# Side-chain swaps in an antibody against an integron cassette protein

The target is a bacterial integron cassette protein, or possibly one domain of it.

Target sequence: MTLLTRGENTSIAEVTGISAIGLWLVAADREYFVPFADYPDFLQATVAQIYRVENPSPTQLYWPDLDVDIDLNALQEPERFPLVFQR

The binder is an antibody Fv, made of heavy and light variable domains.

Starting sequences: VH: QVQLVQSGAEVKKPGASVKVSCKASGYTFTDHIINWMRQAPGQGLEWMGWIILENGLTTYADKFQGRVTFTLDTSISTAYMELSRLRSDDTAVYYCARQGFKGPGSHRAFDIWGQGTLVTVSS VL: DVVMTQSPLSLPVTLGQPASISCRSSQSLLTFTGRTYLHWYLQKPGQSPQLLIYLASKRFSGVPDRFSGSGSGTDFTLKISRVEAEDVGVYYCMQSKFLPLTFGQGTKLEIK

Predicted complex (target, then binder):
């Protein structure tokens, strides 16, 4: 097992909201929306699993508890989605 | 036991619509995802999209966006695929398939397939 | 879209001999935990596809152990140690890491 190092195990990405249709997050100082229709692995995830996100490269997000790998460049512009408040 | 049974073959004219059913038995319907594929005669498999059975959310492959609709009726454990404005190149066998999901079996492969529904589009 | 490229497209094999089918993806299918979202299906003549191998190397329930899958990242192989008559059909690889889900073109295995 590799020892934890500064920056490698500290995520700069953060989930900021969870709604019925997807989740909002901030990564690389930008806001993104992840639709559950495109990423159904989240639908049966716990809140703790969803909030545990890593940012292992500038364009990659990873949820270790769910084994979900998202390329930020594949996400649609967040302006295309209505504002969604966390319930 | 666990199976997906599709509706029978259809013959359609160009411009019509077709609706294929996919009835599940032998497992809890809403715990899964139903994928739709098609296979033109002598050709390979093409993914059309999926529907999440728990809440009805859909994802369509871009090629079919605007022409295909997936729906469900949980009371009879049935998913539907409707394709509109049919063209002759929509002639194919259409398959539904169950995607493995959550827990130790979440491998994202299609473990149960329907028998296929031939849709022939000709003038 | 992730392009899945199979070779060969046609594979005549002598009964009882080994067979090997290649599949290559245009992008890596590996996750950070070492899982690989690559699956193999067999479509026997006149039938719907059936799952053989999932996650690159895991045999699905009921699949004989003469079938094995291997590979990492972008290059994958399905092997049959001794081909039997019931193995005839078209073999497809499929990736499930990226949307849209994509299949290889198929490899037709036949007894010569």
């Amino acid at each position: 097992m590799t020892l934890l190092t500064r920056g490698e195990n500290t995520s700069i990405a953060e989930v900021t909201g969870i709604s019925a249709i997807g989740l909002w997050l901030v990564a690389a100082d930008r806001e993104y929306f992840v639709p559950f229709a495109d990423y159904p692995d989240f639908l049966q995830a716990t809140v703790a699993q969803i909030y545990r996100v890593e940012n292992p490269s500038p364009t990659q997000l990873y949820w270790p508890d769910l084994d979900v790998d998202i390329d930020l460049n594949a996400l649609q512009e967040p302006e295309r989605f209505p504002l969604v408040f966390q319930r | 036991q666990v199976q997906l049974v599709q509706s029978g073959a259809e013959v359609k004219k160009p411009g019509a619509s077709v609706k294929v059913s996919c009835k599940a038995s032998g497992y809890t319907f809403t715990d899964h995802i139903i994928n739709w594929m098609r296979q033109a005669p002598g050709q390979g498999l093409e993914w059309m999209g999926w529907i999440i059975l728990e809440n009805g959310l859909t994802t369509y492959a871009d090629k079919f966006q605007g022409r295909v609709t997936f729906t469900l009726d949980t009371s009879i454990s049935t998913a539907y695929m409707e394709l509109s404005r049919l063209r002759s190149d929509d002639t194919a066998v259409y398959y539904c398939a169950r995607q493995g999901f959550k827990g130790p079996g979440s491998h994202r492969a299609f473990d149960i397939w329907g028998q296929g529904t031939l849709v022939t589009v000709s003038s | 879209d992730v392009v899945m490229t199979q070779s060969p497209l046609s594979l005549p094999v002598t009964l009882g001999q080994p067979a090997s089918i290649s599949c290559r993806s245009s992008q890596s299918l590996l996750t950070f935990t070492g899982r690989t979202y690559l699956h193999w299906y067999l479509q026997k003549p006149g039938q719907s596809p059936q799952l053989l191998i999932y996650l690159a190397s895991k045999r699905f329930s009921g699949v004989p152990d003469r079938f094995s899958g291997s590979g990492s990242g972008t290059d994958f192989t399905l092997k049959i140690s001794r081909v039997e008559a019931e193995d005839v059909g078209v073999y497809y690889c499929m990736q499930s890491k990226f949307l849209p889900l994509t299949f290889g073109q198929g490899t037709k295995l036949e007894i010569k």

The target site has two parts. A loop region from Phe36 to Gln44, with short helical stretches, mixes hydrophobic and polar side chains. A strand surface carries Gln60, Tyr62 and the acidic Asp67, Asp69 and Asp71.

All structures here are predictions, and each effect on binding is computed from them rather than measured. Numbering runs sequentially along each chain. Each variant is compared with the parent, the best design so far.

## 1. Heavy Leu57 to aspartate

Aspartate in place of heavy Leu57, in CDR-H2, ranks worse. The swap trades a hydrophobic side chain for a negative charge, but neither the starting design nor the variant docks reliably, so contacts cannot explain the result.

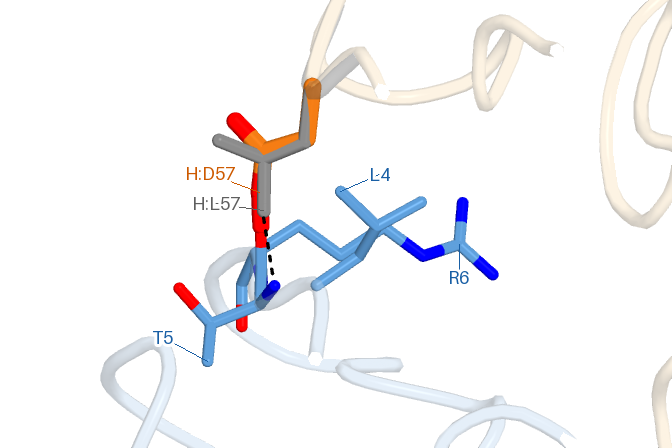
Heavy Leu57 (gray) and its aspartate replacement (orange) are shown with target Leu4, Thr5 and Arg6 (blue), the parent laid onto the variant's pose. The close-ups each come from a single predicted structure, whose polar contacts are dashed; a bond that most other predictions lack is treated as absent in the text.

## 2. Light Thr31 to histidine

Histidine in place of light Thr31, in CDR-L1, is predicted to be harmful. A small hydroxyl-bearing side chain becomes a larger ring. With the binder's placement uncertain in both models, the cause remains open.

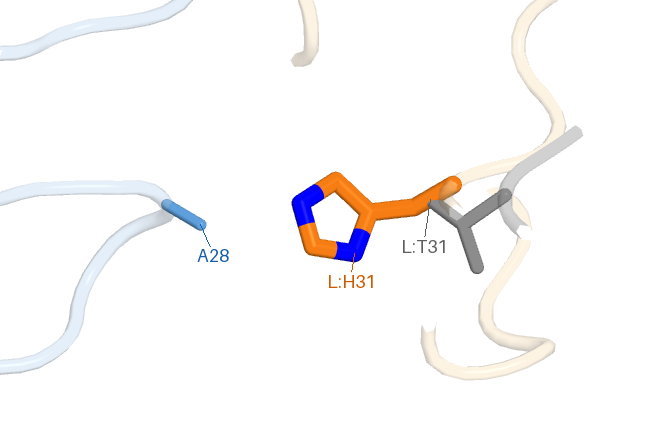
Histidine replaces light Thr31, with target Ala28 drawn and the parent superposed on the variant's pose.

## 3. Heavy Lys102 to leucine

With leucine in place of heavy Lys102, the variant underperforms in silico. CDR-H3 loses a positive charge, and there is still no dependable complex to interpret.

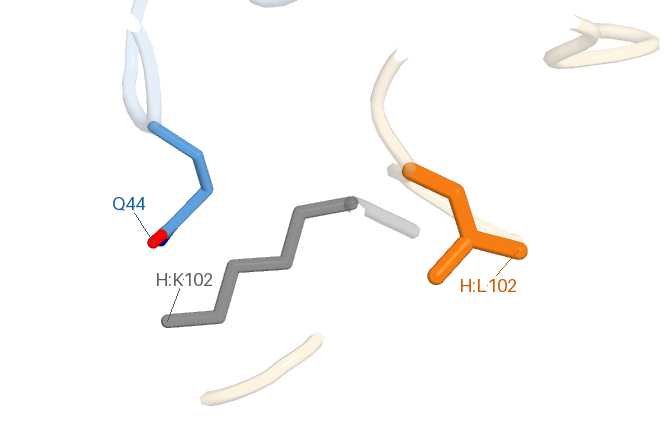
Leucine replaces heavy Lys102, shown with target Gln44.

## 4. Heavy Ile33 to threonine

Threonine in place of heavy Ile33, in CDR-H1, ranks worse. Threonine keeps the branched shape but is smaller and more polar. Docking remains too uncertain to say why that matters, and the starting design stays the parent.

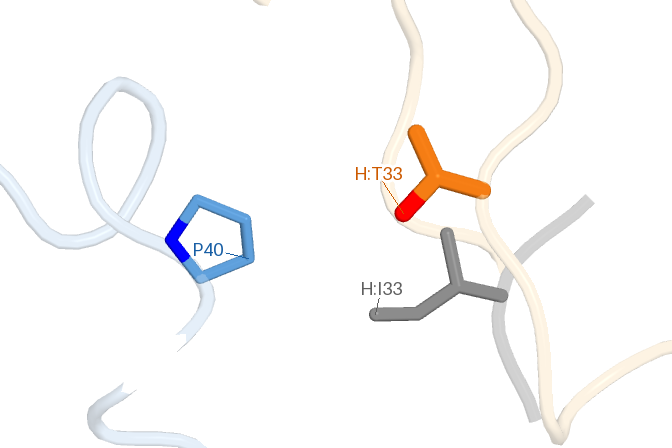
Threonine replaces heavy Ile33, shown with target Pro40.

## 5. Light Lys97 to tyrosine

Tyrosine in place of light Lys97, in CDR-L3, outperforms the parent in silico and is carried forward. The model now settles on a binding orientation, with the tyrosine lying against target Asp69 and Asp71. Lysine might seem the natural partner for these acids, but a broad ring probably fits this surface better than a flexible charged chain.

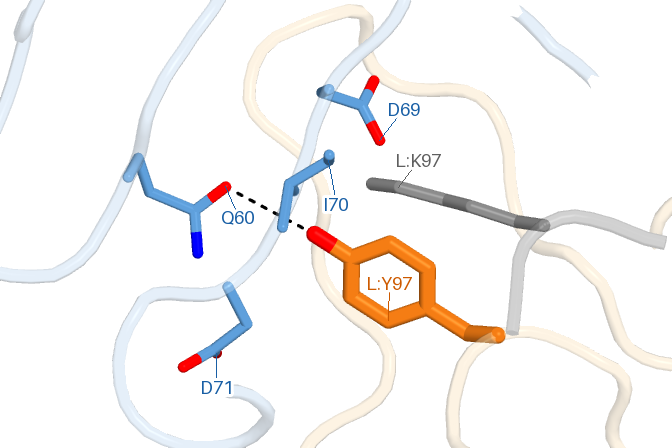
Tyrosine replaces light Lys97, shown with target Gln60, Asp69, Ile70 and Asp71.

## 6. Light Tyr97 to arginine

Arginine in place of light Tyr97 is expected to give a weaker binder. It forms a salt bridge with target Asp69, but the ring's packing goes and the binder shifts. Light Thr33 moves its hydrogen bond from target Asp69 to Asp67, heavy Arg108 takes over from light Arg35 at the Asp67 backbone, and light Phe98 leaves target Ala74. Charge pairing apparently does not repay the lost fit.

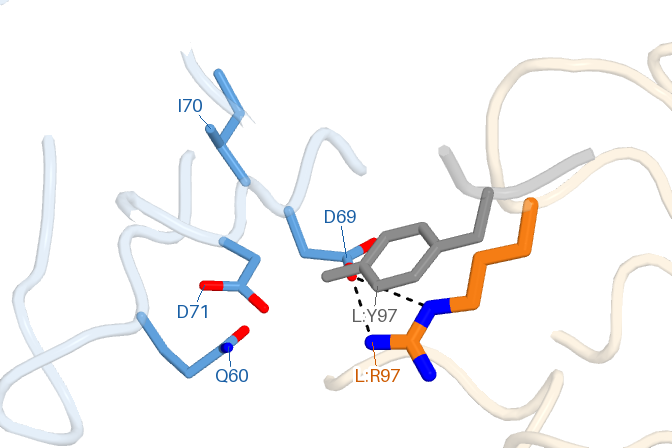
Arginine replaces light Tyr97, shown with target Gln60, Asp69, Ile70 and Asp71.

## 7. Light Thr33 to methionine

Methionine in place of light Thr33, in CDR-L1, ranks worse. Both residues touch target Tyr62, but methionine lacks a hydroxyl and loses the hydrogen bond to target Asp69. Light Arg35 also releases the target's Asp67 backbone. These losses seem to outweigh a new bond from the light Phe32 backbone to Asp69.

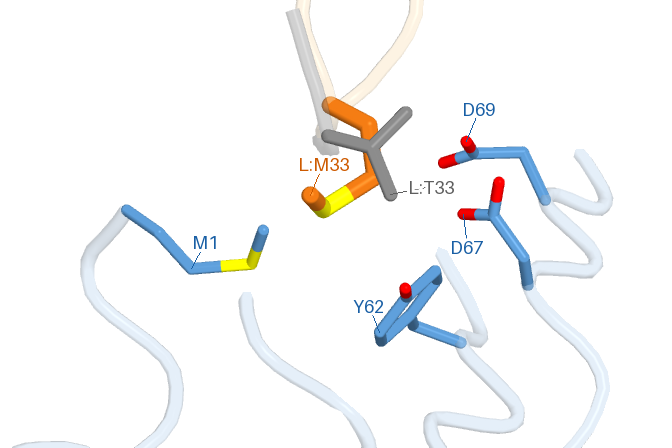
Methionine replaces light Thr33, shown with target Tyr62, Asp67 and Asp69.

## 8. Heavy Ile52 to tyrosine

Tyrosine in place of heavy Ile52, in CDR-H2, is predicted to be harmful. Isoleucine rests on target Ala37 and Pro40, whereas tyrosine meets Leu43 instead. Although heavy Leu57 also reaches Leu43 and the light Leu30 backbone bonds to target Gln60, a compact aliphatic side chain appears to suit this spot better.

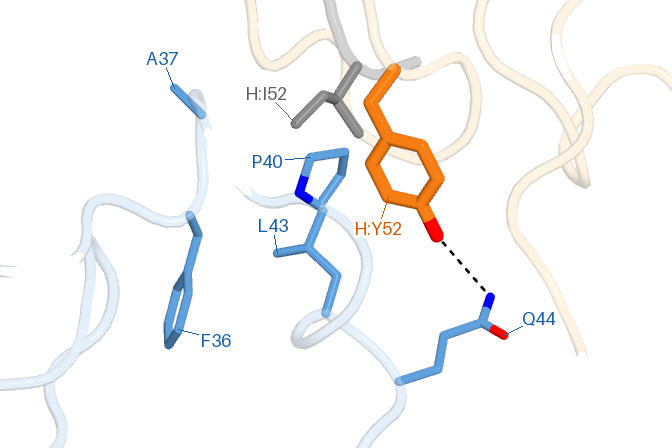
Tyrosine replaces heavy Ile52, shown with target Ala37, Pro40 and Leu43.

## 9. Heavy Asn55 to tyrosine

With tyrosine in place of heavy Asn55, in CDR-H2, the variant ranks better and becomes the parent. Asparagine only grazes target Leu43. Tyrosine lies against it and hydrogen-bonds to target Gln44, while heavy Leu57 gains contact with Leu43 too. Fuller burial of that hydrophobic residue is a plausible source of the gain.

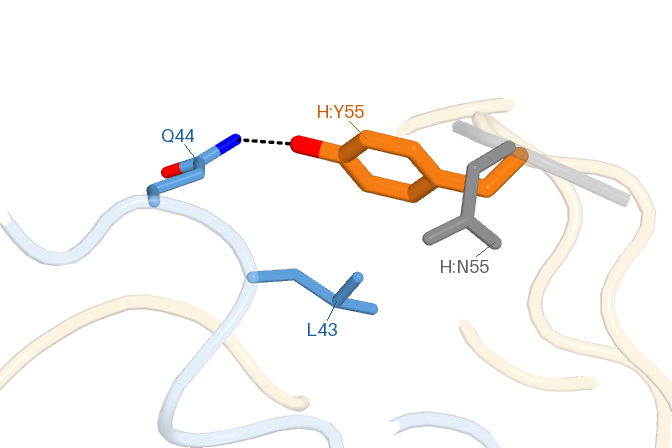
Tyrosine replaces heavy Asn55, shown with target Leu43 and Gln44.

## 10. Light Thr33 to serine

Serine in place of light Thr33 is predicted to be helpful, and the swap is kept. Serine retains threonine's contact with target Tyr62 and its hydrogen bond to Asp69, and the backbones of light Ser33 and Phe32 now bond to Asp69 as well. Shedding a methyl group may let the loop close around the carboxylate. The methionine variant also has the Phe32 bond, so that bond alone is unlikely to suffice.

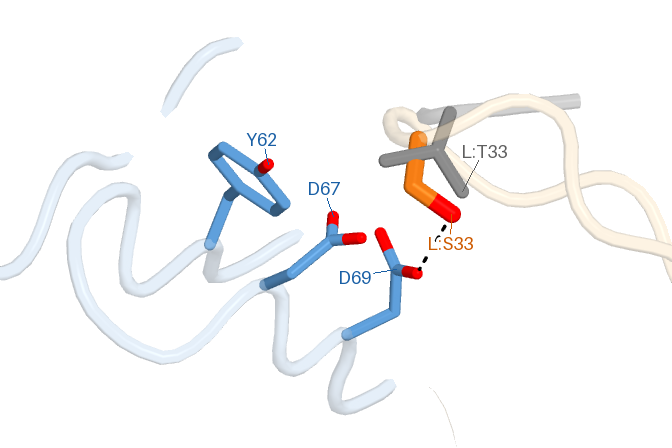
Serine replaces light Thr33, shown with target Tyr62, Asp67 and Asp69.

## 11. Heavy Leu57 to proline

Proline in place of heavy Leu57 underperforms in silico. Leucine spans target Phe36, Ala37 and Leu43, while proline reaches only Ala37. Poorer coverage of this hydrophobic patch is the likely cost, and proline may also constrain the CDR-H2 backbone.

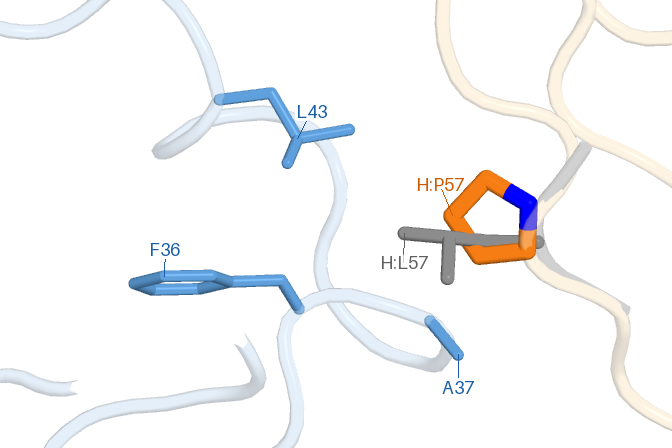
Proline replaces heavy Leu57, shown with target Phe36, Ala37 and Leu43.

## 12. Light Tyr97 to aspartate

Aspartate in place of light Tyr97 ranks far worse. In the current parent, tyrosine covers target Asp69, Ile70 and Asp71 and hydrogen-bonds to the Asp71 backbone. Aspartate makes no lasting contact, and neighbouring light Phe98 loses Asp71 too. Repulsion between like charges probably compounds the missing packing.

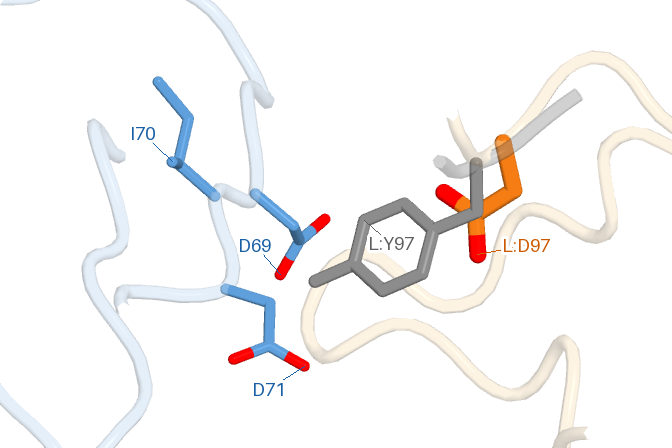
Aspartate replaces light Tyr97, shown with target Asp69, Ile70 and Asp71.

## 13. Heavy Trp50 to asparagine

With asparagine in place of heavy Trp50, in CDR-H2, the variant is expected to be a much weaker binder. Tryptophan hydrogen-bonds to the target's Ala37 backbone while pressing against Asp38 and Pro40. Asparagine sustains neither role, presumably because it is too short. A new bond from light Tyr97 to target Gln60 does not compensate.

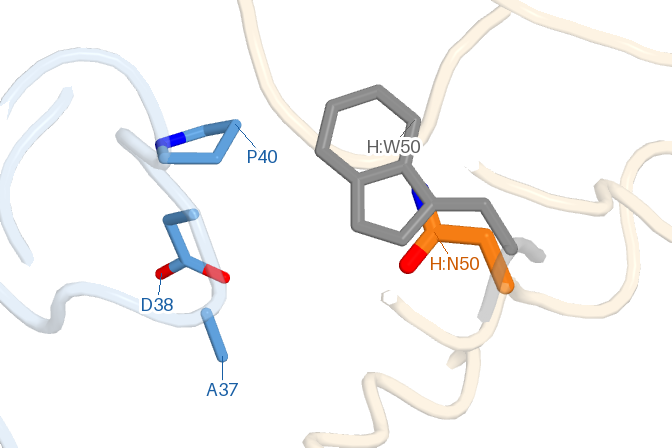
Asparagine replaces heavy Trp50, shown with target Ala37, Asp38 and Pro40.

## 14. Light Arg35 to tyrosine

Tyrosine in place of light Arg35, in CDR-L1, is predicted to be very harmful. Arginine forms salt bridges with target Asp67 and Asp69 and bonds to the Asp67 backbone. Tyrosine offers only a hydrogen bond to Asp67, and the binder moves. Positive charge seems important here, unlike at light position 97: the same acidic surface can favor different chemistry at different spots.

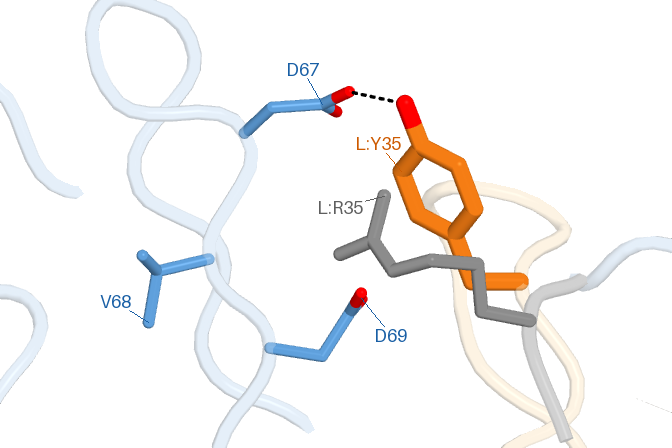
Tyrosine replaces light Arg35, shown with target Asp67, Val68 and Asp69.

## 15. Light Tyr97 to tryptophan

Tryptophan in place of light Tyr97 ranks worse. It still covers target Asp69, Ile70 and Asp71, but the hydrogen bond to the Asp71 backbone disappears. This suggests that tyrosine's hydroxyl matters alongside its ring, although tryptophan's extra bulk could also play a part.

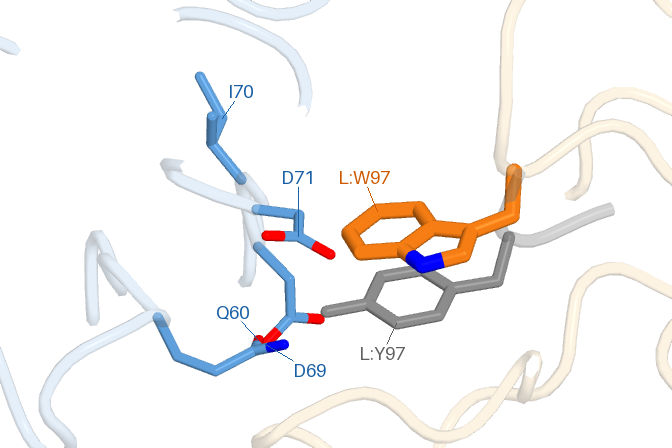
Tryptophan replaces light Tyr97, shown with target Gln60, Asp69, Ile70 and Asp71.

## 16. Light Leu99 to tyrosine

Tyrosine in place of light Leu99, in CDR-L3, underperforms by a wide margin in silico. It keeps leucine's contact with target Asp38, bonds to that residue's backbone and reaches target Tyr39. However, heavy Ile33 and Trp50 both lose their packing against target Pro40. The larger side chain may gain its local contacts at the expense of the heavy chain's fit.

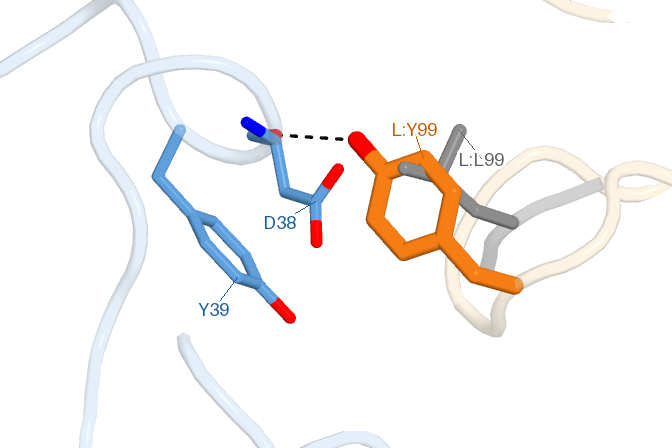
Tyrosine replaces light Leu99, shown with target Asp38 and Tyr39.

## 17. Heavy Trp50 to tyrosine

Tyrosine in place of heavy Trp50 is expected to give a weaker binder. It hydrogen-bonds to the target backbone at Ala37 and Asp38, but rests on Ala37 rather than Asp38 and Pro40. Heavy Leu57 also parts from target Phe36. The penalty is smaller than with asparagine, consistent with a smaller ring doing part of tryptophan's job.

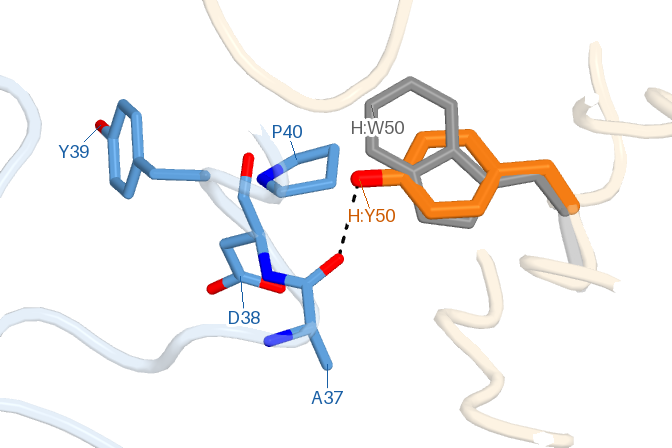
Tyrosine replaces heavy Trp50, shown with target Ala37, Asp38, Tyr39 and Pro40.

## 18. Light Phe32 to asparagine

Asparagine in place of light Phe32, in CDR-L1, ranks far worse. Phenylalanine sits against target Pro56 and Tyr62, with its backbone bonded to Asp69. The variant cannot be placed reliably on the target, which suggests that the ring helps anchor the complex.

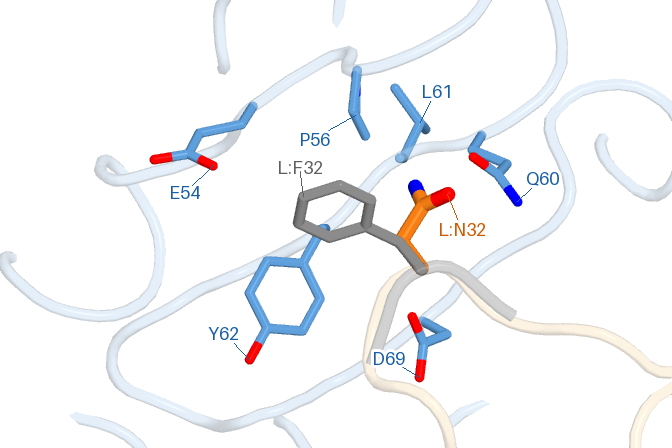
Asparagine replaces light Phe32, with target Pro56, Tyr62 and Asp69 drawn and the variant laid onto the parent's pose.

## The resulting design

The best design overall is variant 10: VH: QVQLVQSGAEVKKPGASVKVSCKASGYTFTDHIINWMRQAPGQGLEWMGWIILEYGLTTYADKFQGRVTFTLDTSISTAYMELSRLRSDDTAVYYCARQGFKGPGSHRAFDIWGQGTLVTVSS VL: DVVMTQSPLSLPVTLGQPASISCRSSQSLLTFSGRTYLHWYLQKPGQSPQLLIYLASKRFSGVPDRFSGSGSGTDFTLKISRVEAEDVGVYYCMQSYFLPLTFGQGTKLEIK

It carries tyrosine in place of light Lys97, tyrosine in place of heavy Asn55 and serine in place of light Thr33. It ranks far better than the start, and its interface is predicted with confidence. In this model, heavy Tyr55 keeps its contact with target Leu43, while the hydrogen bond to target Gln44 comes from heavy Glu54.

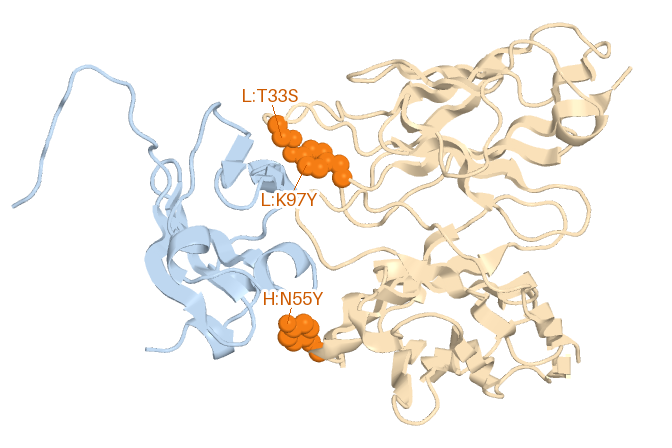
The whole complex shows the target in pale blue, the binder in pale orange and the side chains that differ from the start as orange spheres.

## What this target wants from a binder

Over target Phe36 to Leu43, the predictions favor hydrophobic coverage by the heavy chain: a large, hydrogen-bonding Trp50, aliphatic Ile52 and Leu57, and aromatic Tyr55. Heavy Ile33 and Phe101 also touch target Pro40, and heavy Arg108 pairs with target Asp41, though no swap tests Phe101 or Arg108.

On the target's acidic strand surface, they favor a division of labor within the light chain. Arg35 supplies positive charge, Ser33 a small hydroxyl, Phe32 a ring against target Pro56 and Tyr62, and Tyr97 both packing and a hydrogen bond to the target backbone.

The predictions argue against charge of either sign at light 97, losing the charge at light 35, and small polar replacements for heavy Trp50 or light Phe32. They also disfavor proline or aspartate at heavy 57, and extra bulk at light 33, light 99 or heavy 52, even when it brings new contacts.